# Design review: a minibinder for an archaeal AAA family ATPase

An arginine in a glycine-rich loop is the landmark of this site on the target, an AAA family ATPase from Archaea. The starting design, a 70-residue minibinder, meets it with a run of acidic side chains. All structures and binding outcomes here are computed, and none comes from measurement.

Target sequence: MAVLIVVGLARSGKDSVADYLAERHGFSKYVLSDVLAEELERRNEIASKENMNLLGDELRAKHGMAVIAERLLKKIREKGNLAIVGPRSIEEILAIRKKFPEAKIIEVRAAPEKRFERRSPLDPVEEKKFFERDSNDLEKKGLRKVLNKKDFLIENRGDLKGLHLKIESLVQNI

Starting binder sequence: MKKTATKKQVVKYAKIFFEAYKKGEYTPKQLNNTDYESASDMPFYYIKQFLKENPDKIGDIEALKEYLDQ

Predicted starting complex, target first:
């Protein structure tokens, strides 16, 4: 059984990596931010990146830095291969590894301009605000420490075939 | 996670896309390059597919609803 923790800055391609693992290698995909998006939907609120950040900050302030990961982990019932996408703090990594001690950290990295090009209408319109999220994730949420502890790096240069080849190479080494 | 969204969600988020398009803040070309990162992005995947098949119907919510009923 393989458990992969897929991390990276906004719009780096984390979900494309996890989708490929699910479609081609039978991984079950779980996304931390879906916990936030589902709650916003229950509140009849738009799940913009700003709204998800505000809700995330609220939940962490009330219940601890690992609360979102803990809620996601309660949903995991599969016994096979797992891709867990989007932790941004060491506390979330520790919570995942408490349940899955062998979990490996995969960083998905893409150039800032490529990540901005991949935004959806739910991201900030202004480029400056889009990249303010990077700084917040790296410095305030603790993502820099998570990325420094990666076990593998996948550089997403924009072509899907190249990305898939890198994923295949990774699968062979795990 | 499944790449799914309800008809209600797609229509709700289509209005967001169409308003951004009218304001010049977002284009159909950008939608083709979007990294669908979370469940909340999934309505835009269906909007992309609709516009691929119906490129002249940007802003046509009723045509979108009919498309989603197929």
């Amino acid at each position: 059984m393989a458990v992969l923790i897929v991390v990276g800055l906004a719009r780096s391609g984390k979900d494309s990596v996890a989708d490929y693992l699910a479609e081609r290698h039978g991984f079950s995909k779980y996304v931390l931010s879906d916990v936030l998006a589902e709650e916003l939907e229950r509140r009849n609120e738009i799940a913009s990146k700003e709204n998800m950040n505000l809700l995330g900050d609220e939940l962490r302030a009330k219940h601890g830095m690992a609360v979102i990961a803990e809620r996601l982990l309660k949903k995991i019932r599969e016994k096979g291969n797992l891709a867990i996408v989007g932790p941004r703090s060491i506390e979330e990594i520790l919570a995942i590894r408490k349940k899955f001690p062998e979990a490996k950290i995969i960083e998905v990295r893409a150039a800032p301009e490529k990540r901005f090009e991949r935004r959806s209408p739910l991201d900030p319109v202004e480029e400056k605000k889009f990249f303010e999220r990077d700084s917040n994730d790296l410095e305030k949420k603790g993502l820099r420490k998570v990325l420094n502890k990666k076990d593998f790096l996948i550089e997403n240069r924009g072509d899907l075939k190249g990305l898939h080849l890198k994923i295949e190479s990774l699968v062979q080494n795990i | 996670m499944k790449k799914t969204a309800t008809k209600k969600q797609v229509v709700k988020y289509a209005k967001i896309f169409f308003e951004a398009y009218k304001k010049g803040e977002y284009t159909p070309k950008q939608l083709n390059n979007t990294d669908y990162e979370s469940a909340s992005d999934m309505p835009f995947y269906y909007i992309k597919q609709f516009l691929k098949e119906n490129p002249d119907k940007i802003g046509d919510i009723e045509a979108l609803k009919e498309y989603l009923d197929q």

Binder Asp35, Glu37 and Asp41 gather around that arginine, target Arg11. Binder Phe17, Tyr26 and Phe44 lie against target Pro121, in a loop running from Arg119 to Leu122, while the binder's first helix covers target Ile46. Each variant is made from the best design so far and compared with it.

## Thr34Asp

Introducing Thr34Asp into the binder sharply decreases its predicted affinity for the target. Binder Thr34, in a loop, rests against target Ser120 and hydrogen-bonds to the backbone of target Arg119. With aspartate, the binder has no reliable placement. One possible cause is the cost of stripping water from a carboxylate at this spot. Threonine stays.

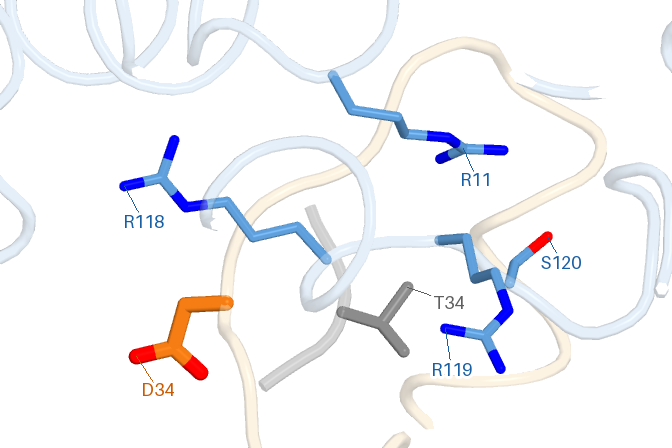
Thr34Asp laid onto the earlier design's pose, with the old side chain in gray, the new one in orange, and target Arg11, Arg118, Arg119 and Ser120 in blue. These views use one predicted model apiece and draw its polar contacts as dashes; the description keeps to bonds found in a majority of the models.

## Glu37Lys + Ala39Arg

The predicted binding outlook for Glu37Lys + Ala39Arg is strongly negative. Binder loop residue Glu37 forms salt bridges with target Lys14 and Lys49, and Ala39, in the binder's third helix, makes a backbone hydrogen bond to target Asp34. The variant yields no trustworthy pose. Placing a lysine among positive target residues is a plausible cause, though the bulky new arginine may contribute. Neither mutation is kept.

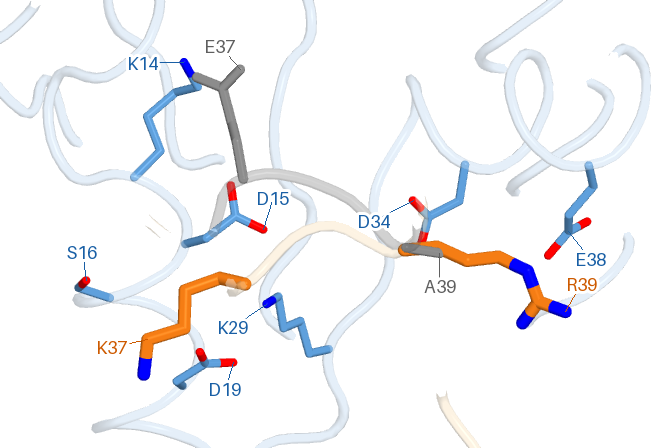
Glu37Lys + Ala39Arg laid onto the earlier design's pose, with target Lys14, Asp15, Ser16, Asp19, Lys29, Asp34 and Glu38.

## Asn33Gln

With Asn33Gln applied, binding is predicted to be roughly maintained. Either amide, in the binder's second helix, only grazes target Glu117 and Arg118. A salt bridge appears between binder Lys3 and target Asp15 without evident benefit, and asparagine stays.

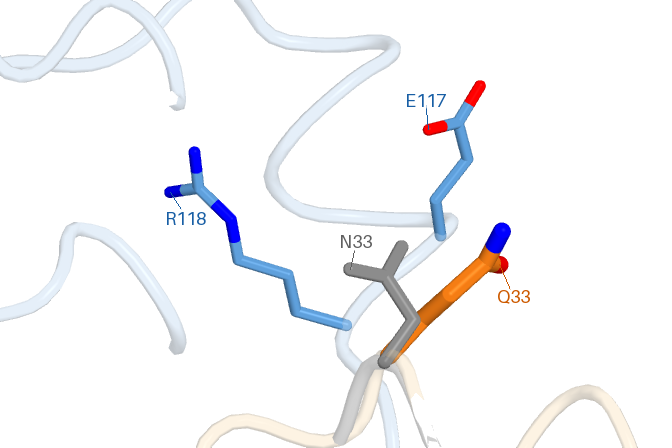
Asn33Gln beside target Glu117 and Arg118.

## Tyr36Phe

For Tyr36Phe, the predicted call is reduced binding. This binder loop residue makes only glancing contact with target Arg11 and Asp15, with or without its hydroxyl. The salt bridge from binder Lys3 to target Asp19 disappears, but the local contacts do not explain the decline. Tyrosine is retained.

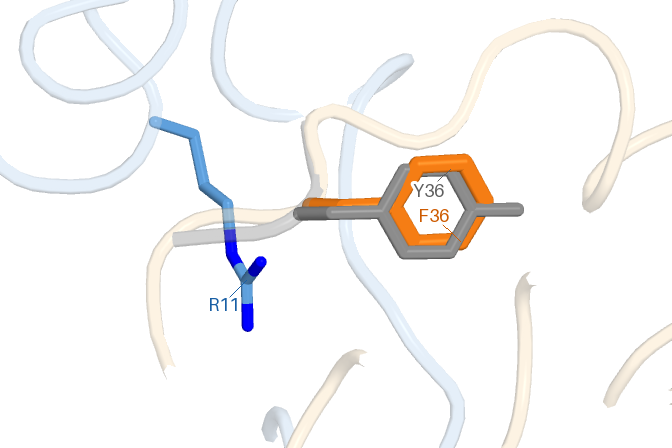
Tyr36Phe beside target Arg11.

## Phe44Met

Carrying Phe44Met, the modelled complex appears far less stable than that of the best design so far. Phe44, in the binder's third helix, sits against target Pro121 and Leu122, and with methionine the binder's placement becomes uncertain. A flat, rigid ring probably covers this nonpolar surface better than a flexible chain can. Phenylalanine stays.

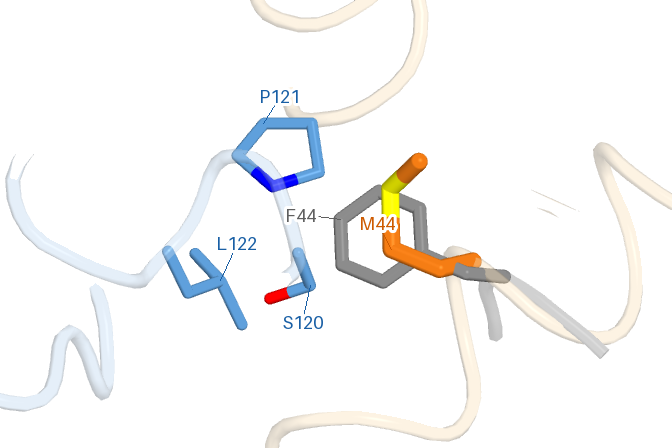
Phe44Met with target Ser120, Pro121 and Leu122.

## Ile16Val + Tyr26Phe

Introducing Ile16Val + Tyr26Phe increases the binder's predicted affinity. In the first helix, the smaller valine still reaches target Ile46. In the following loop, phenylalanine gives up tyrosine's hydrogen bond to the target Arg119 backbone but remains against Arg119, Ser120 and Pro121.

Elsewhere, binder Leu31 comes to rest on target Pro121, and binder Thr34 on target Arg119. Binder Asp35 loses its packing against target Arg11 and its hydrogen bond to the target Gly13 backbone, while binder Glu37 loses its bond to the Arg11 backbone. A closer fit around the proline loop may outweigh these losses, although neither mutation can be credited alone. Both are carried forward.

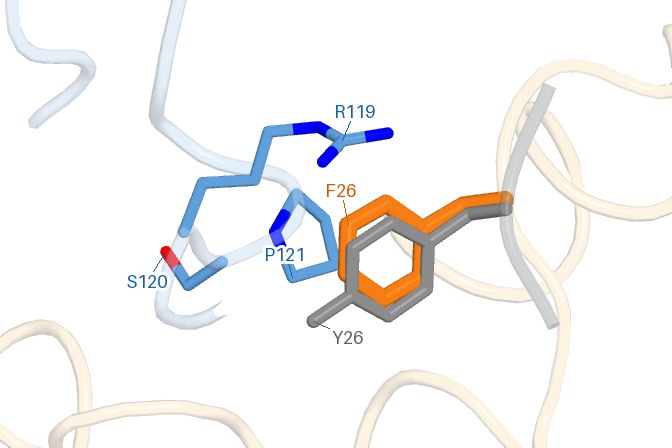
Tyr26Phe with target Arg119, Ser120 and Pro121.

## Tyr13Phe + Glu37Asn

The computed binding outlook for Tyr13Phe + Glu37Asn is strongly negative. Tyr13, in the binder's first helix, lies against target Ile46 and Leu122 and hydrogen-bonds to target Glu41 and the Ala47 backbone. Binder Glu37 at this stage pairs with target Arg11, Lys14 and Lys49. The variant removes both a hydroxyl and a negative charge, and no dependable pose emerges. Either loss could be responsible, and the pair is dropped.

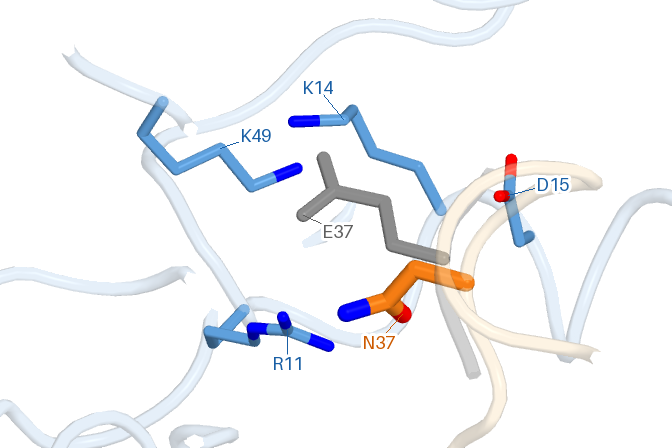
Glu37Asn with target Arg11, Lys14, Asp15 and Lys49.

## Thr34Asp on the design with Val16 and Phe26

With Thr34Asp applied to this newer background, binding is expected to be greatly reduced. Threonine's contacts with target Arg119 and Ser120 vanish, and aspartate finds no lasting partner. Neighbouring binder Asp35 loses its backbone-to-backbone hydrogen bond with target Arg118, and binder Lys3 its salt bridge to target Asp19. New packing by binder Glu37 and Phe44 does not compensate. Another charge may distort this already acidic binder loop, and the mutation is again discarded.

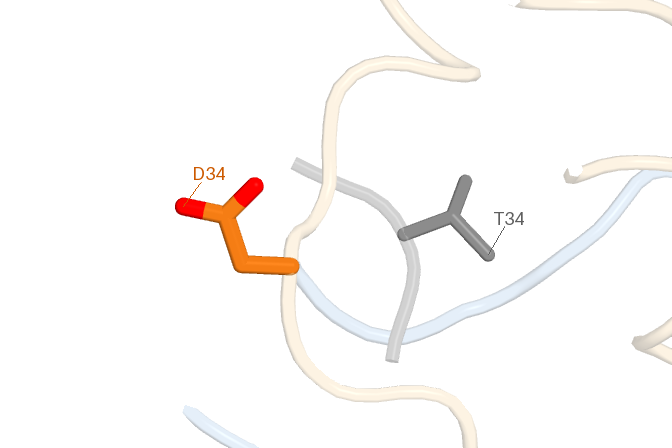
Thr34Asp with the old binder laid onto the new pose and no target residue close enough to be drawn.

## Asp41Ser

For Asp41Ser, the predicted call is much weaker binding. From the binder's third helix, Asp41 links two target loops through a salt bridge to Arg11 and a hydrogen bond to Ser120. Serine, shorter and uncharged, probably cannot do both jobs, and the variant cannot be placed with confidence. Aspartate stays.

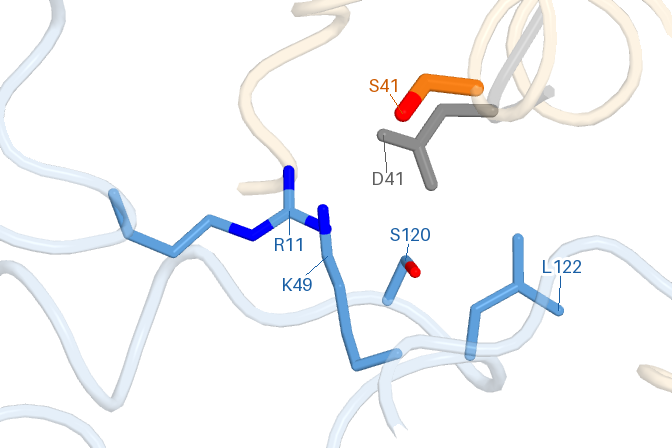
Asp41Ser with target Arg11, Lys49, Ser120 and Leu122.

## Glu37Asp + Ala39Gly

Carrying Glu37Asp + Ala39Gly, the modelled complex appears about as stable as that of the best design so far. The shorter acid loses the salt bridges to target Arg11, Lys14 and Lys49. It instead touches target Asp15 and hydrogen-bonds to Ser16, close to the like charges of Asp15 and Asp19. Binder Gly39 lacks alanine's backbone hydrogen bond to target Asp34. The contacts do not explain why so much change costs so little. Neither mutation is adopted.

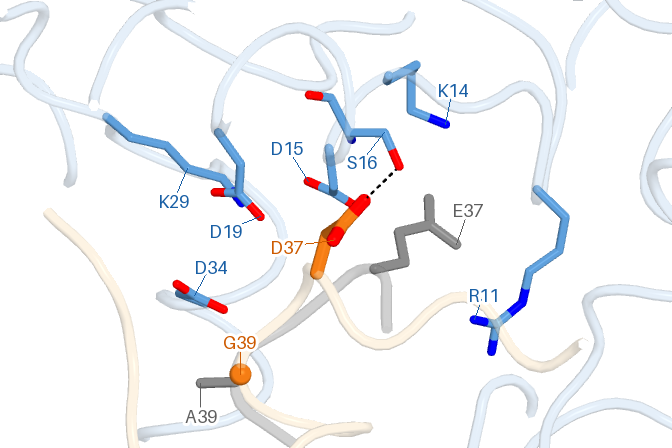
Glu37Asp + Ala39Gly with target Arg11, Lys14, Asp15, Ser16, Asp19, Lys29 and Asp34.

## Ala20Leu

Introducing Ala20Leu increases the binder's predicted affinity. Alanine, in the first helix, has no consistent contact with the target, whereas leucine reaches target Pro121. Binder Phe17 eases away from that proline, binder Asp35 regains its hydrogen bond to the target Gly13 backbone, and binder Glu37 again lies against target Arg11 and bonds to its backbone. The larger nonpolar side chain probably fills spare room beside the proline. Leu20 is carried forward.

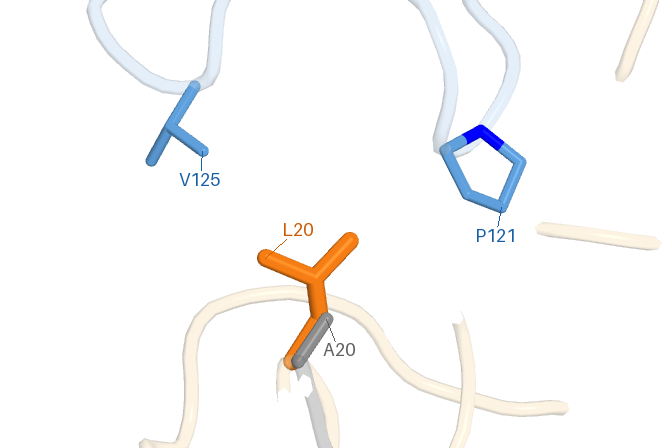
Ala20Leu with target Pro121 and Val125.

## Asn33Glu

The predicted binding outlook for Asn33Glu is about neutral. Like asparagine, glutamate only brushes target Glu117 and Arg118, and it forms no salt bridge with the arginine. Together with the glutamine variant, this suggests a tolerant position at the rim of the interface. Asparagine remains.

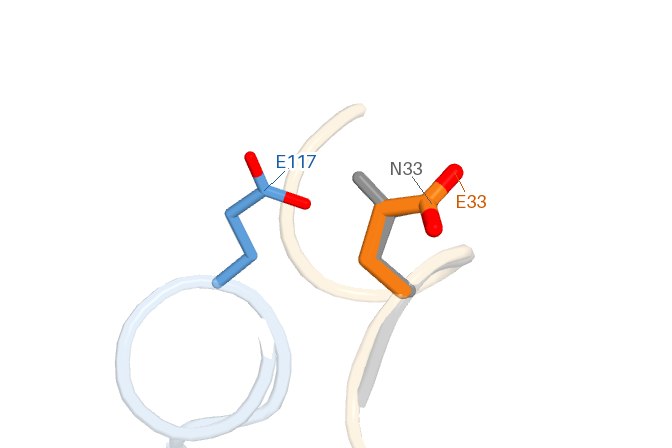
Asn33Glu beside target Glu117.

## Tyr13Met + Phe17Val

With Tyr13Met + Phe17Val applied, binding is predicted to fall steeply. The binder's first helix loses two aromatic rings, and no reliable pose is found. Methionine cannot reproduce tyrosine's hydrogen bonds to target Glu41 and Ala47, and may fit less well against target Ile46 and Leu122. Binder Phe17 only skims target Pro121 at this stage, but it could support the binder's fold, so the loss cannot be assigned to position 13 alone. Both rings stay.

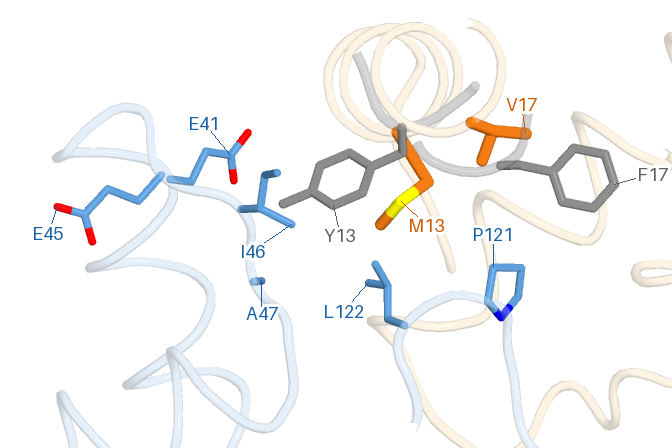
Tyr13Met + Phe17Val with target Glu41, Glu45, Ile46, Ala47, Pro121 and Leu122.

## Gln9Arg + Glu37Gln

For Gln9Arg + Glu37Gln, the predicted call is reduced binding. In the binder's first helix, arginine turns a faint contact with target Glu41 into a salt bridge. Binder Gln37, however, loses the salt bridges to target Arg11, Lys14 and Lys49 and settles against Asp15 and Ser16. Hydrogen bonds from binder Asp35 to target Gly13 and from binder Ala39 to target Asp34 also go. Removing the negative charge plausibly costs more than the new pairing returns, though the mutations are not tested separately. Neither is kept.

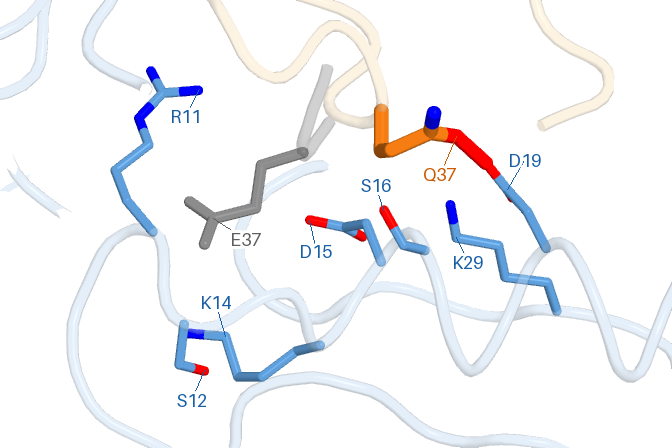
Glu37Gln with target Arg11, Ser12, Lys14, Asp15, Ser16, Asp19 and Lys29.

## Thr34Ile

Carrying Thr34Ile, the modelled complex appears more stable than that of the best design so far. Isoleucine keeps threonine's branched shape and its contact with target Ser120, but gives up the packing and hydrogen bond at target Arg119. Binder Phe17 returns to target Pro121, and binder Asp35 gains a hydrogen bond to target Ser16. The bond to Arg119 therefore looks dispensable, and aspartate's poor showing here more likely reflects its charge or shape. Ile34 is carried forward.

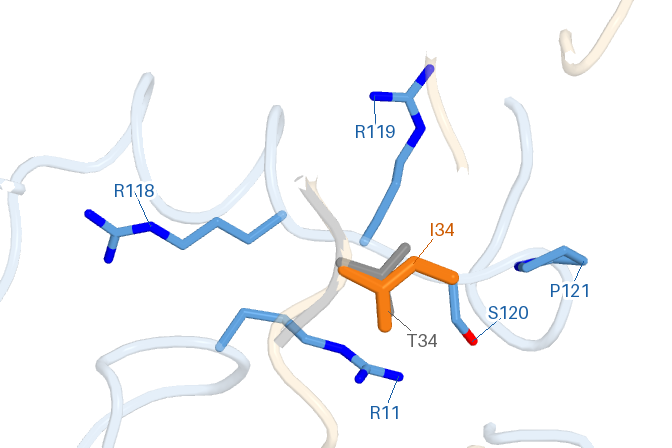
Thr34Ile with target Arg11, Arg118, Arg119, Ser120 and Pro121.

## Ile16Val + Ala20Leu + Tyr26Phe + Thr34Ile

The best design overall combines these four mutations. It is predicted to bind far better than the starting design, and its interface is modelled with confidence.

Final binder sequence: MKKTATKKQVVKYAKVFFELYKKGEFTPKQLNNIDYESASDMPFYYIKQFLKENPDKIGDIEALKEYLDQ

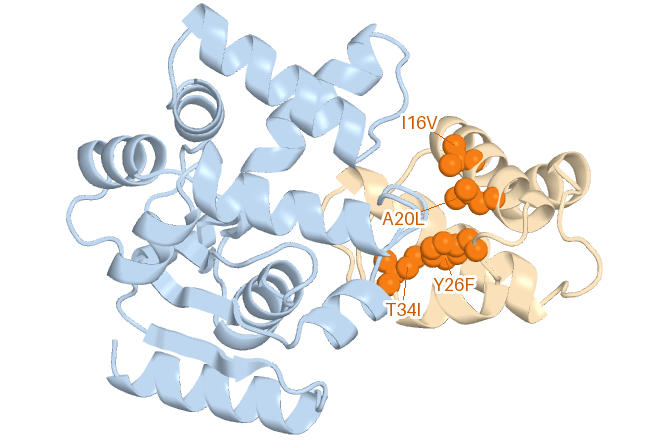
The whole final complex, with the target in pale blue, the binder in pale orange, and the side chains that differ from the start as orange spheres.

## What this target wants from a binder

The predictions favor nonpolar cover around target Pro121, supplied by binder Phe17, Leu20, Phe26, Leu31 and Phe44. Single mutations support leucine over alanine at position 20 and phenylalanine over methionine at 44. Beside target Ser120, binder position 34 does best with an uncharged, branched side chain, and isoleucine is preferred to threonine.

Around target Arg11, the predictions favor acidic binder residues. Asp41 has the most direct support, while Asp35 is well connected but never varied. Every variant that removes the negative charge at binder position 37 fares worse, though each includes a second mutation. Aspartate is tolerated there alongside Gly39, so the charge may matter more than any particular salt bridge.

At target Ile46, the favored arrangement has binder Val16 for packing and Tyr13 for both packing and hydrogen bonds, although the evidence for each comes from paired mutations. Binder position 33 accepts glutamine or glutamate without gain. The changes that the predictions argue against are aspartate at binder position 34, a neutral or positive residue at 37, serine at 41, methionine at 44, and the loss of tyrosine at 13 or 36.